Side-chain replacements in a minibinder against a DUF3168 domain-containing protein

The target is a DUF3168 domain-containing protein.

Target sequence: MTLQRLKDLLLTITPSVFHYEPPDGQTGSYLVWAEDGESDAVHADGEKVECAITGTIDYFTTTENDPVVKQIETALDSYDGLAWYMNSIQNEKDTGYIHYEWIFEIDGAEEGEDDG

Starting binder sequence: SIEDLVEELANATSDREKRKIFFSIMRQLFEAIQSGSKSKREIKSIRRQMANLFATSPMPESNVRIFKDFVAKNQ

Co-folded model of the target and the binder:
């Protein structure tokens, strides 16, 4: 399971990993991940030409220069078949969090489309 | 360099390879923007090179969508 592997990988960094949204009252640093709804690229014939799942990983922290940010990137680099880039870094004034966002893409449904 | 990666993208033949090279370009673009290691003019030149490539070569749908979003956000 490509997304389960991503979730498990993030859990090696922190136990505070949530799908789509954190629970109410979440404190401390936490990770949120979500897939985009367009991972379904199947057209006629059962052959997929766009067999990738894209999504976002969001890290929220009140720690300036938090070393966990690099740990996340190192972990993502260990996932063969996952590509990523950092899309934004923002200070959220209303919460006091520093918000890092990565975009990812996983070859999650490639059924023989690779030339190898 | 980013310019070398753009050439690699132009020469890529599989969708998997095209997606991987494209994300490497995007990673380096964000890093260059954040660090100021490339001028606004240099970033604009790279963006134009990519736009030309996307107009003249088949690209995975995800690459096209992500690039259009990037252009819209980073005028």
């Amino acid at each position: 399971m490509t997304l389960q592997r991503l979730k498990d990988l993030l859990l090696t960094i922190t136990p505070s990993v949530f799908h789509y949204e954190p629970p109410d009252g979440q404190t401390g640093s936490y990770l949120v991940w979500a897939e985009d709804g367009e991972s379904d690229a199947v057209h006629a014939d059962g052959e997929k030409v766009e067999c990738a799942i894209t999504g976002t990983i969001d890290y929220f922290t009140t720690t300036e220069n938090d070393p966990v940010v690099k740990q996340i990137e190192t972990a993502l680099d260990s996932y063969d078949g996952l590509a990523w880039y950092m899309n934004s870094i923002q200070n959220e004034k209303d919460t006091g969090y520093i918000h890092y966002e990565w975009i990812f893409e996983i070859d999650g449904a490639e059924e023989g489309e690779d030339d190898g | 360099s980013i310019e070398d990666l753009v050439e690699e993208l132009a020469n890529a033949t599989s969708d998997r390879e095209k997606r991987k090279i494209f994300f490497s370009i995007m990673r380096q673009l964000f890093e260059a923007i954040q660090s100021g290691s490339k001028s606004k003019r240099e970033i604009k030149s790279i963006r134009r090179q990519m736009a030309n490539l996307f107009a003249t070569s088949p690209m995975p749908e995800s690459n096209v969508r992500i690039f259009k979003d990037f252009v819209a956000k980073n005028q």

All structures and binding outcomes described here are computed, and none has been measured.

Trial 1. F23K is predicted to be severely damaging. In the starting design, Phe23 of binder helix 2 lies against the target's strands, touching Ala83, Trp84, Tyr85, Ile103, Phe104 and Glu105. With lysine there, the binder cannot be placed reliably on the target. A flexible, charged side chain is probably a poor substitute for a flat ring on this largely nonpolar patch.

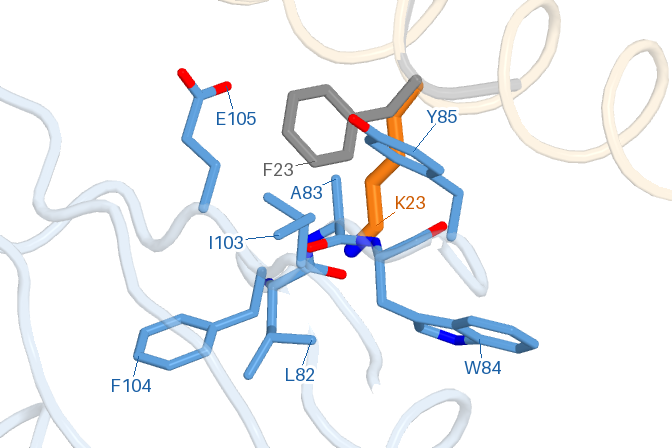
F23K overlaid on the earlier design's pose near target Ala83, Trp84, Tyr85 and Ile103, with the old side chain gray, the new one orange and target residues blue. Only one of the repeated predictions is pictured each time, with dashes for its possible hydrogen bonds; the text follows the consensus of the predictions, so the two can differ.

Trial 2. F23L gives a poorer predicted binder than the starting design. Leucine keeps the position hydrophobic, yet the binding mode again becomes uncertain. Hydrophobicity alone seems insufficient, and the patch may need the breadth of the phenylalanine ring.

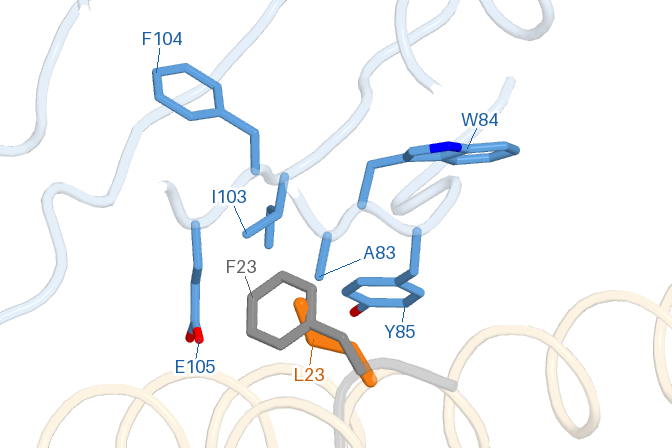
F23L beside target Ala83, Trp84, Tyr85 and Ile103.

Trial 3. With K20P/M26L, predicted affinity increases greatly, and this variant becomes the current lead. Both positions are in binder helix 2. Residue 20 has no lasting target contact as lysine or proline, and Leu26 rests against target Tyr85 as methionine did. Elsewhere, binder Asn63 gains a hydrogen bond to target Glu105 and binder Phe70 meets Tyr85, while binder Arg19 loses its salt bridge to target Asp107. A small shift in how the helices sit could be responsible, but neither replacement can be credited alone.

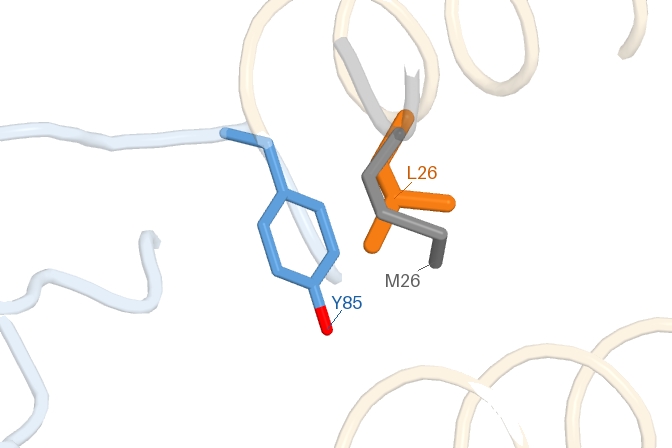
M26L beside target Tyr85.

Trial 4. R19M is predicted to weaken binding sharply. In the current lead, Arg19 of binder helix 2 forms salt bridges with target Glu50 and Glu105. Methionine still lies against Glu105 but cannot pair with either carboxylate, and the hydrogen bond from binder Asn63 to Glu105 also disappears. This acidic region appears to need a positive charge as well as a long side chain.

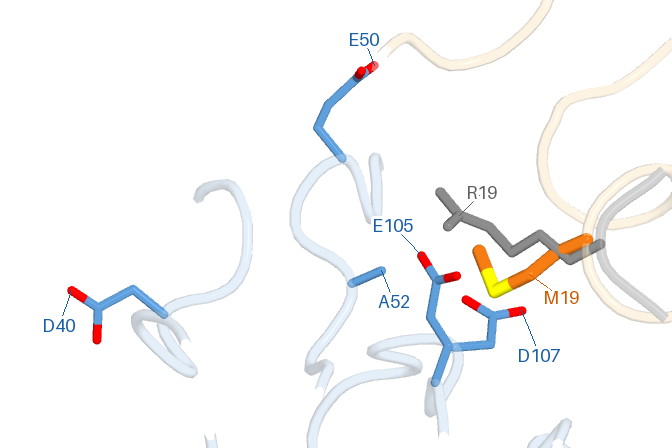
R19M among target Glu50, Glu105 and Asp107.

Trial 5. Predicted affinity decreases with K73Q. Lys73, in binder helix 4, lies along target Asn87 and Ser88. Glutamine instead forms a hydrogen bond to the Asn87 backbone, while binder Phe23 loses touch with target Ile103. The new bond evidently does not make up for the change, perhaps because the longer lysine fits this strand better.

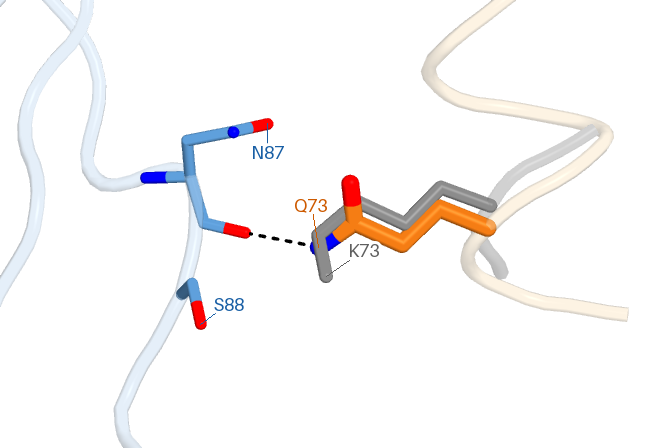
K73Q beside target Asn87 and Ser88.

Trial 6. F23L/E61Q is a much poorer predicted binder than the current lead. Glu61, in binder helix 4, sits near the like charge of target Asp40, so a neutral glutamine might relieve some repulsion. The variant also lacks the Phe23 ring, however, and no dependable arrangement of the complex emerges. Since F23L was unfavorable alone in trial 2, the effect of E61Q remains unknown.

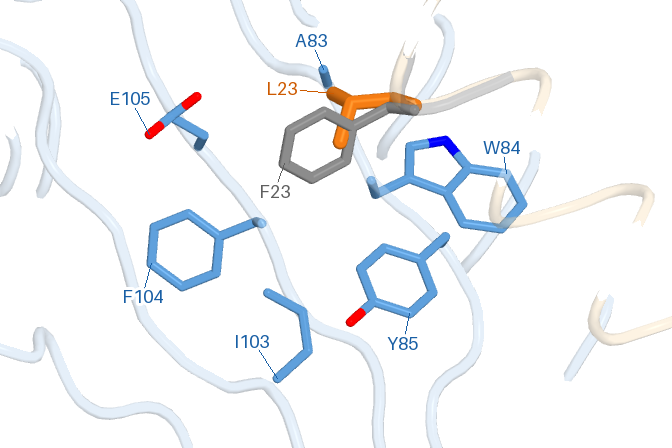
F23L overlaid on the earlier design's pose near target Ala83, Trp84, Tyr85 and Ile103.

Trial 7. R16Y is predicted to be strongly damaging. Arg16 of binder helix 2 forms a salt bridge with target Asp107, whereas tyrosine only grazes Asp107 and Glu110. Binder Arg19 picks up a salt bridge to Asp107, but binder Phe23 loses its contact with target Ile103. An uncharged ring probably suits these acidic surroundings less well than arginine.

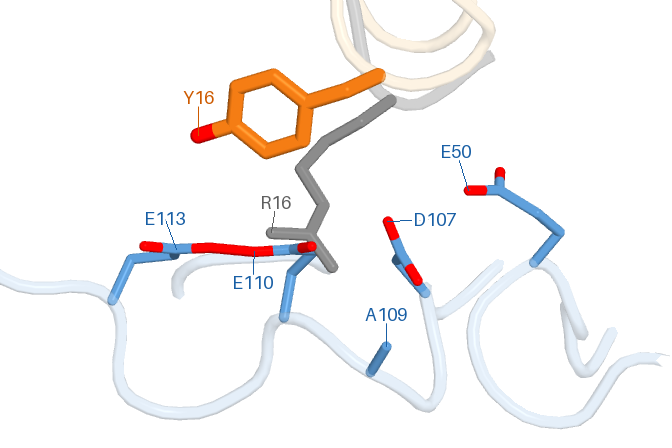
R16Y near target Glu50, Asp107 and Glu110.

Trial 8. D15E is predicted to weaken binding substantially. Asp15 of binder helix 2 lies close to the like charge of target Glu50. Glutamate carries the same charge on a longer side chain and only brushes target Ala41 and Glu50. The added reach may worsen repulsion, although such marginal contacts do not explain the size of the loss.

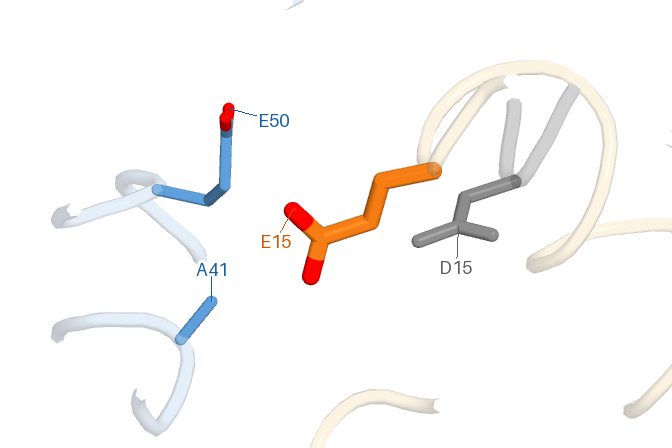
D15E beside target Ala41 and Glu50.

Trial 9. Predicted affinity decreases steeply with F30Q/R65H. Phe30 of binder helix 2 covers target Met86, Asn87, Ser88 and Ile89, while glutamine retains only a faint contact with Met86. In helix 4, Arg65 lightly touches target Ser39 and Thr54, and histidine makes no stable contact. New contacts of binder Arg16 with target Asp107 and binder Ile66 with target Ile103 do not compensate. Losing the ring's coverage is a plausible cause, but the two replacements are not tested separately.

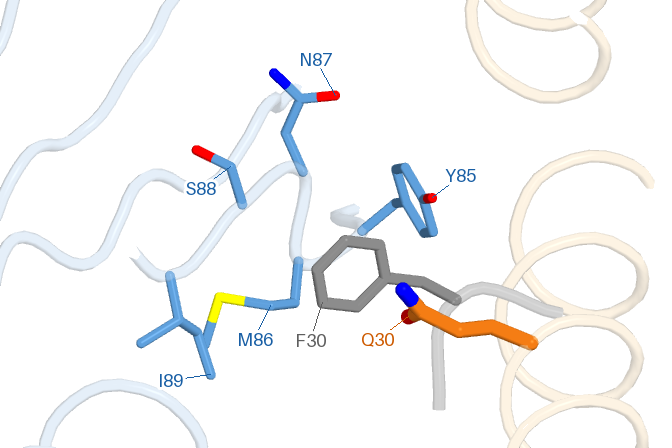
F30Q beside target Met86, Asn87, Ser88 and Ile89.

Trial 10. N63V yields a far poorer predicted binder. In the current lead, Asn63 of binder helix 4 donates a hydrogen bond to target Glu105. Valine has no side-chain donor, and the variant's position on the target is uncertain. Setting a nonpolar group beside a carboxylate that had a polar partner is likely to be costly.

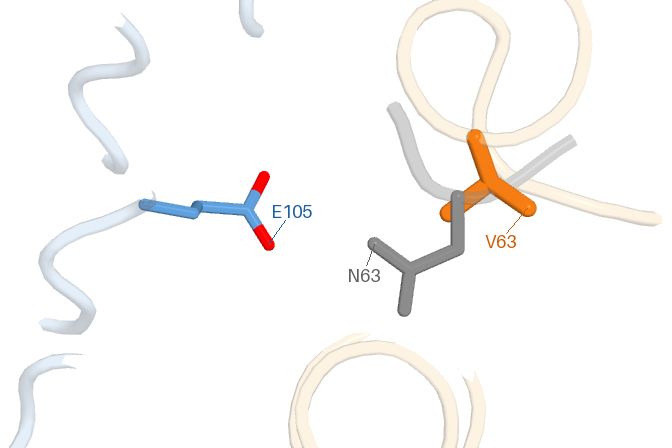
N63V beside target Glu105.

Trial 11. L26I is predicted to be highly damaging. Binder Leu26 rests against target Tyr85, but with isoleucine no trustworthy complex is obtained. The two side chains are isomers, which points to shape as the cause. Isoleucine branches next to the backbone and may crowd its neighbors within the helix.

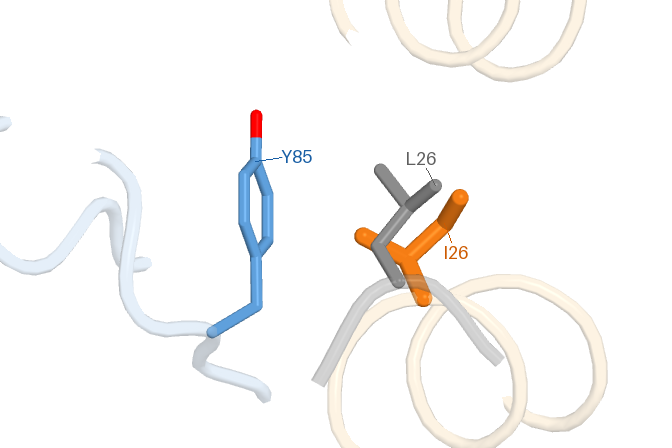
L26I beside target Tyr85.

Trial 12. N63L is predicted to weaken binding severely. Leucine is close to asparagine in shape but cannot hydrogen-bond to target Glu105, and the binding mode is again unresolved. Together with trial 10, this suggests that binder position 63 needs polarity, whatever the branching of its side chain.

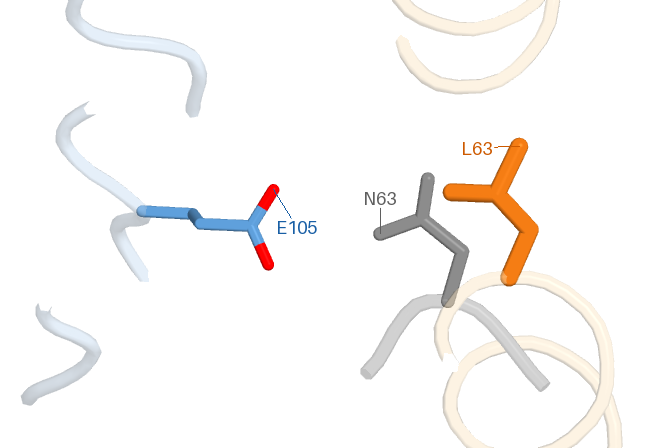
N63L beside target Glu105.

Trial 13. F23L, now made alone in the current lead, causes a large decrease in predicted affinity. The ring that spanned the target's Ala83–Tyr85 and Ile103–Glu105 strands is gone, and the binder again cannot be positioned with assurance. The preference for phenylalanine thus holds in both backgrounds, and F23L could by itself account for the outcome of trial 6.

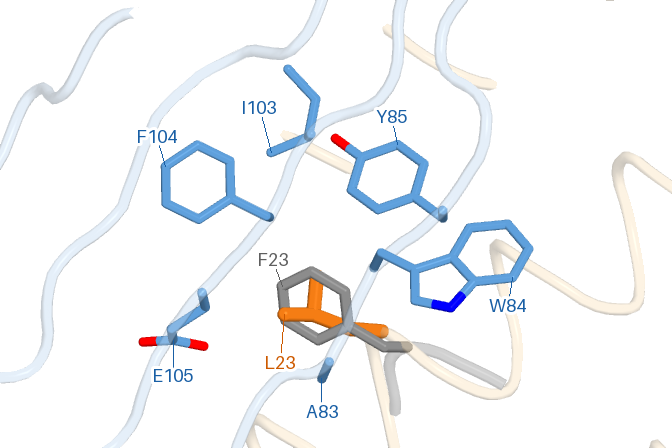
F23L beside target Ala83, Trp84, Tyr85, Ile103 and Phe104.

Trial 14. P60R is predicted to be advantageous and is carried forward into the current lead. Pro60, in the binder loop before helix 4, has no persistent target contact. Arginine reaches across to lie against target Asp40 and Ala52, forming salt bridges with Asp40 and Glu105. Binder Arg19 also gains contacts with target Ala83 and Asp107. The benefit probably comes from bringing a long, positive side chain to an acidic surface that this position previously left unused.

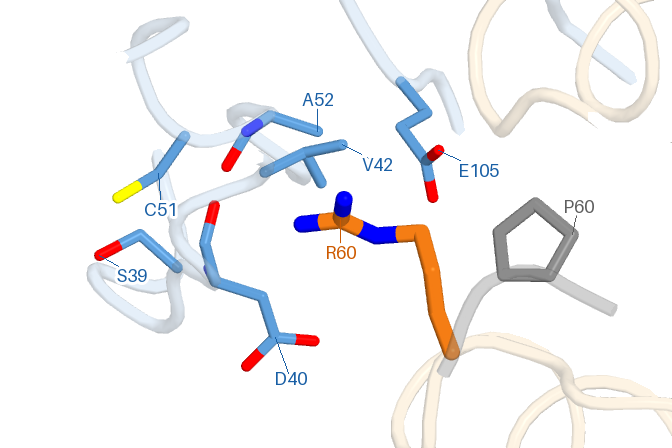
P60R among target Asp40, Ala52 and Glu105.

Trial 15. P20K is predicted to be tolerated, with about the same outcome as the current lead, which keeps Pro20. Neither side chain engages the target consistently, and the only loss is the contact of binder Lys73 with target Ser88. With Arg60 present, the proline introduced in trial 3 appears dispensable.

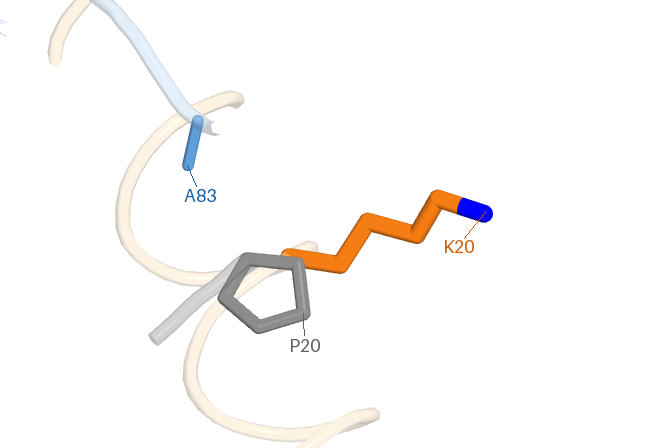
P20K near target Ala83.

Trial 16. R60G produces a much poorer predicted binder. Glycine gives up the salt bridges to target Asp40 and Glu105 and the contact with Ala52. Binder Asn63 also loses its hydrogen bond to Glu105, and binder Lys73 parts from target Ser88. This supports a direct role for the arginine side chain, though a more flexible loop may add to the loss.

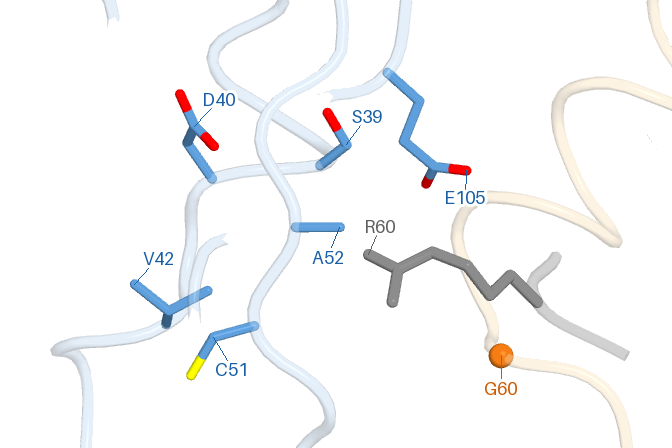
R60G among target Asp40, Ala52 and Glu105.

Trial 17. L26I, repeated with Arg60 present, is again predicted to weaken binding greatly. This time isoleucine is seen against target Tyr85, like leucine, but the losses lie elsewhere: binder Arg19, Asn63 and Lys73 separate from target Ala83, Glu105 and Ser88, respectively. Branching near the backbone may disturb the seating of both helices even while the local contact survives.

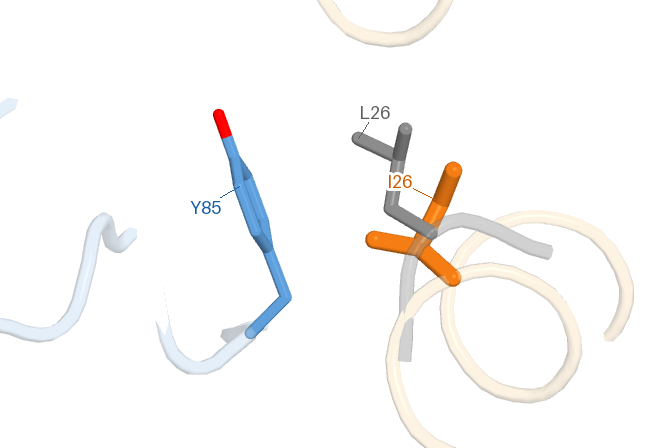
L26I with target Tyr85 alongside.

Trial 18. L26M is predicted to strengthen binding and becomes the current lead. The restored methionine touches target Tyr85 as leucine did. Binder Arg65 gains a salt bridge to target Asp36, binder Ile66 meets target Ile103, and binder Lys73 trades its Ser88 contact for a hydrogen bond to the target's Asn87 backbone. A flexible, unbranched side chain may let helix 4 settle more closely. Neither replacement from trial 3 proves necessary when reverted singly with Arg60 present, so that earlier gain remains unexplained.

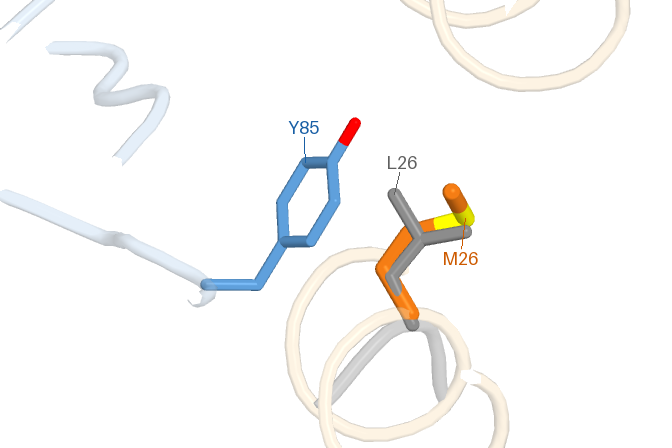
L26M beside target Tyr85.

The best design overall is that of trial 18, which differs from the start by K20P/P60R. It is a much better predicted binder than the starting design, and its interface is modelled with confidence.

Final binder sequence: SIEDLVEELANATSDREKRPIFFSIMRQLFEAIQSGSKSKREIKSIRRQMANLFATSPMRESNVRIFKDFVAKNQ

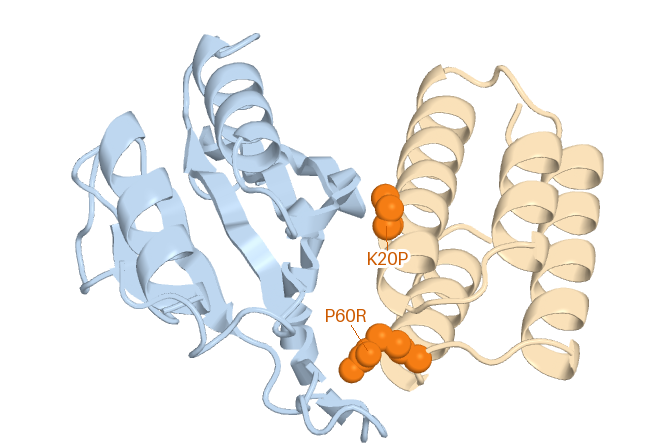
The final complex, with the target pale blue, the binder pale orange and the K20P/P60R side chains as orange spheres.

Against this target, the predictions favor a hydrophobic core laid across the strands around target Tyr85 and Ile103. Binder position 23 is best served by phenylalanine, with neither leucine nor lysine an adequate substitute. Position 26 favors methionine over leucine in the final background and disfavors isoleucine. Binder Phe30 covers target Met86 to Ile89, although it was only changed alongside another residue. Binder Ile66 and Phe70 complete the contact with Tyr85 but were not varied.

Around this core, the predictions favor positive charges and hydrogen-bond donors facing the target's acidic residues. These include arginine at binder positions 16 and 19 near target Glu105 and Asp107, arginine at 60 reaching Asp40, and asparagine at 63 bonded to Glu105. Lysine is preferred to glutamine at 73. Binder Arg27, Ser62 and Arg65 add polar contacts to target Asp77, Glu105 and Asp36, respectively, without having been tested individually, while position 20 accepts proline or lysine. The changes to avoid are removing the charge at 16, 19 or 60, placing a nonpolar side chain at 63, and lengthening the acidic side chain at 15 beside target Glu50.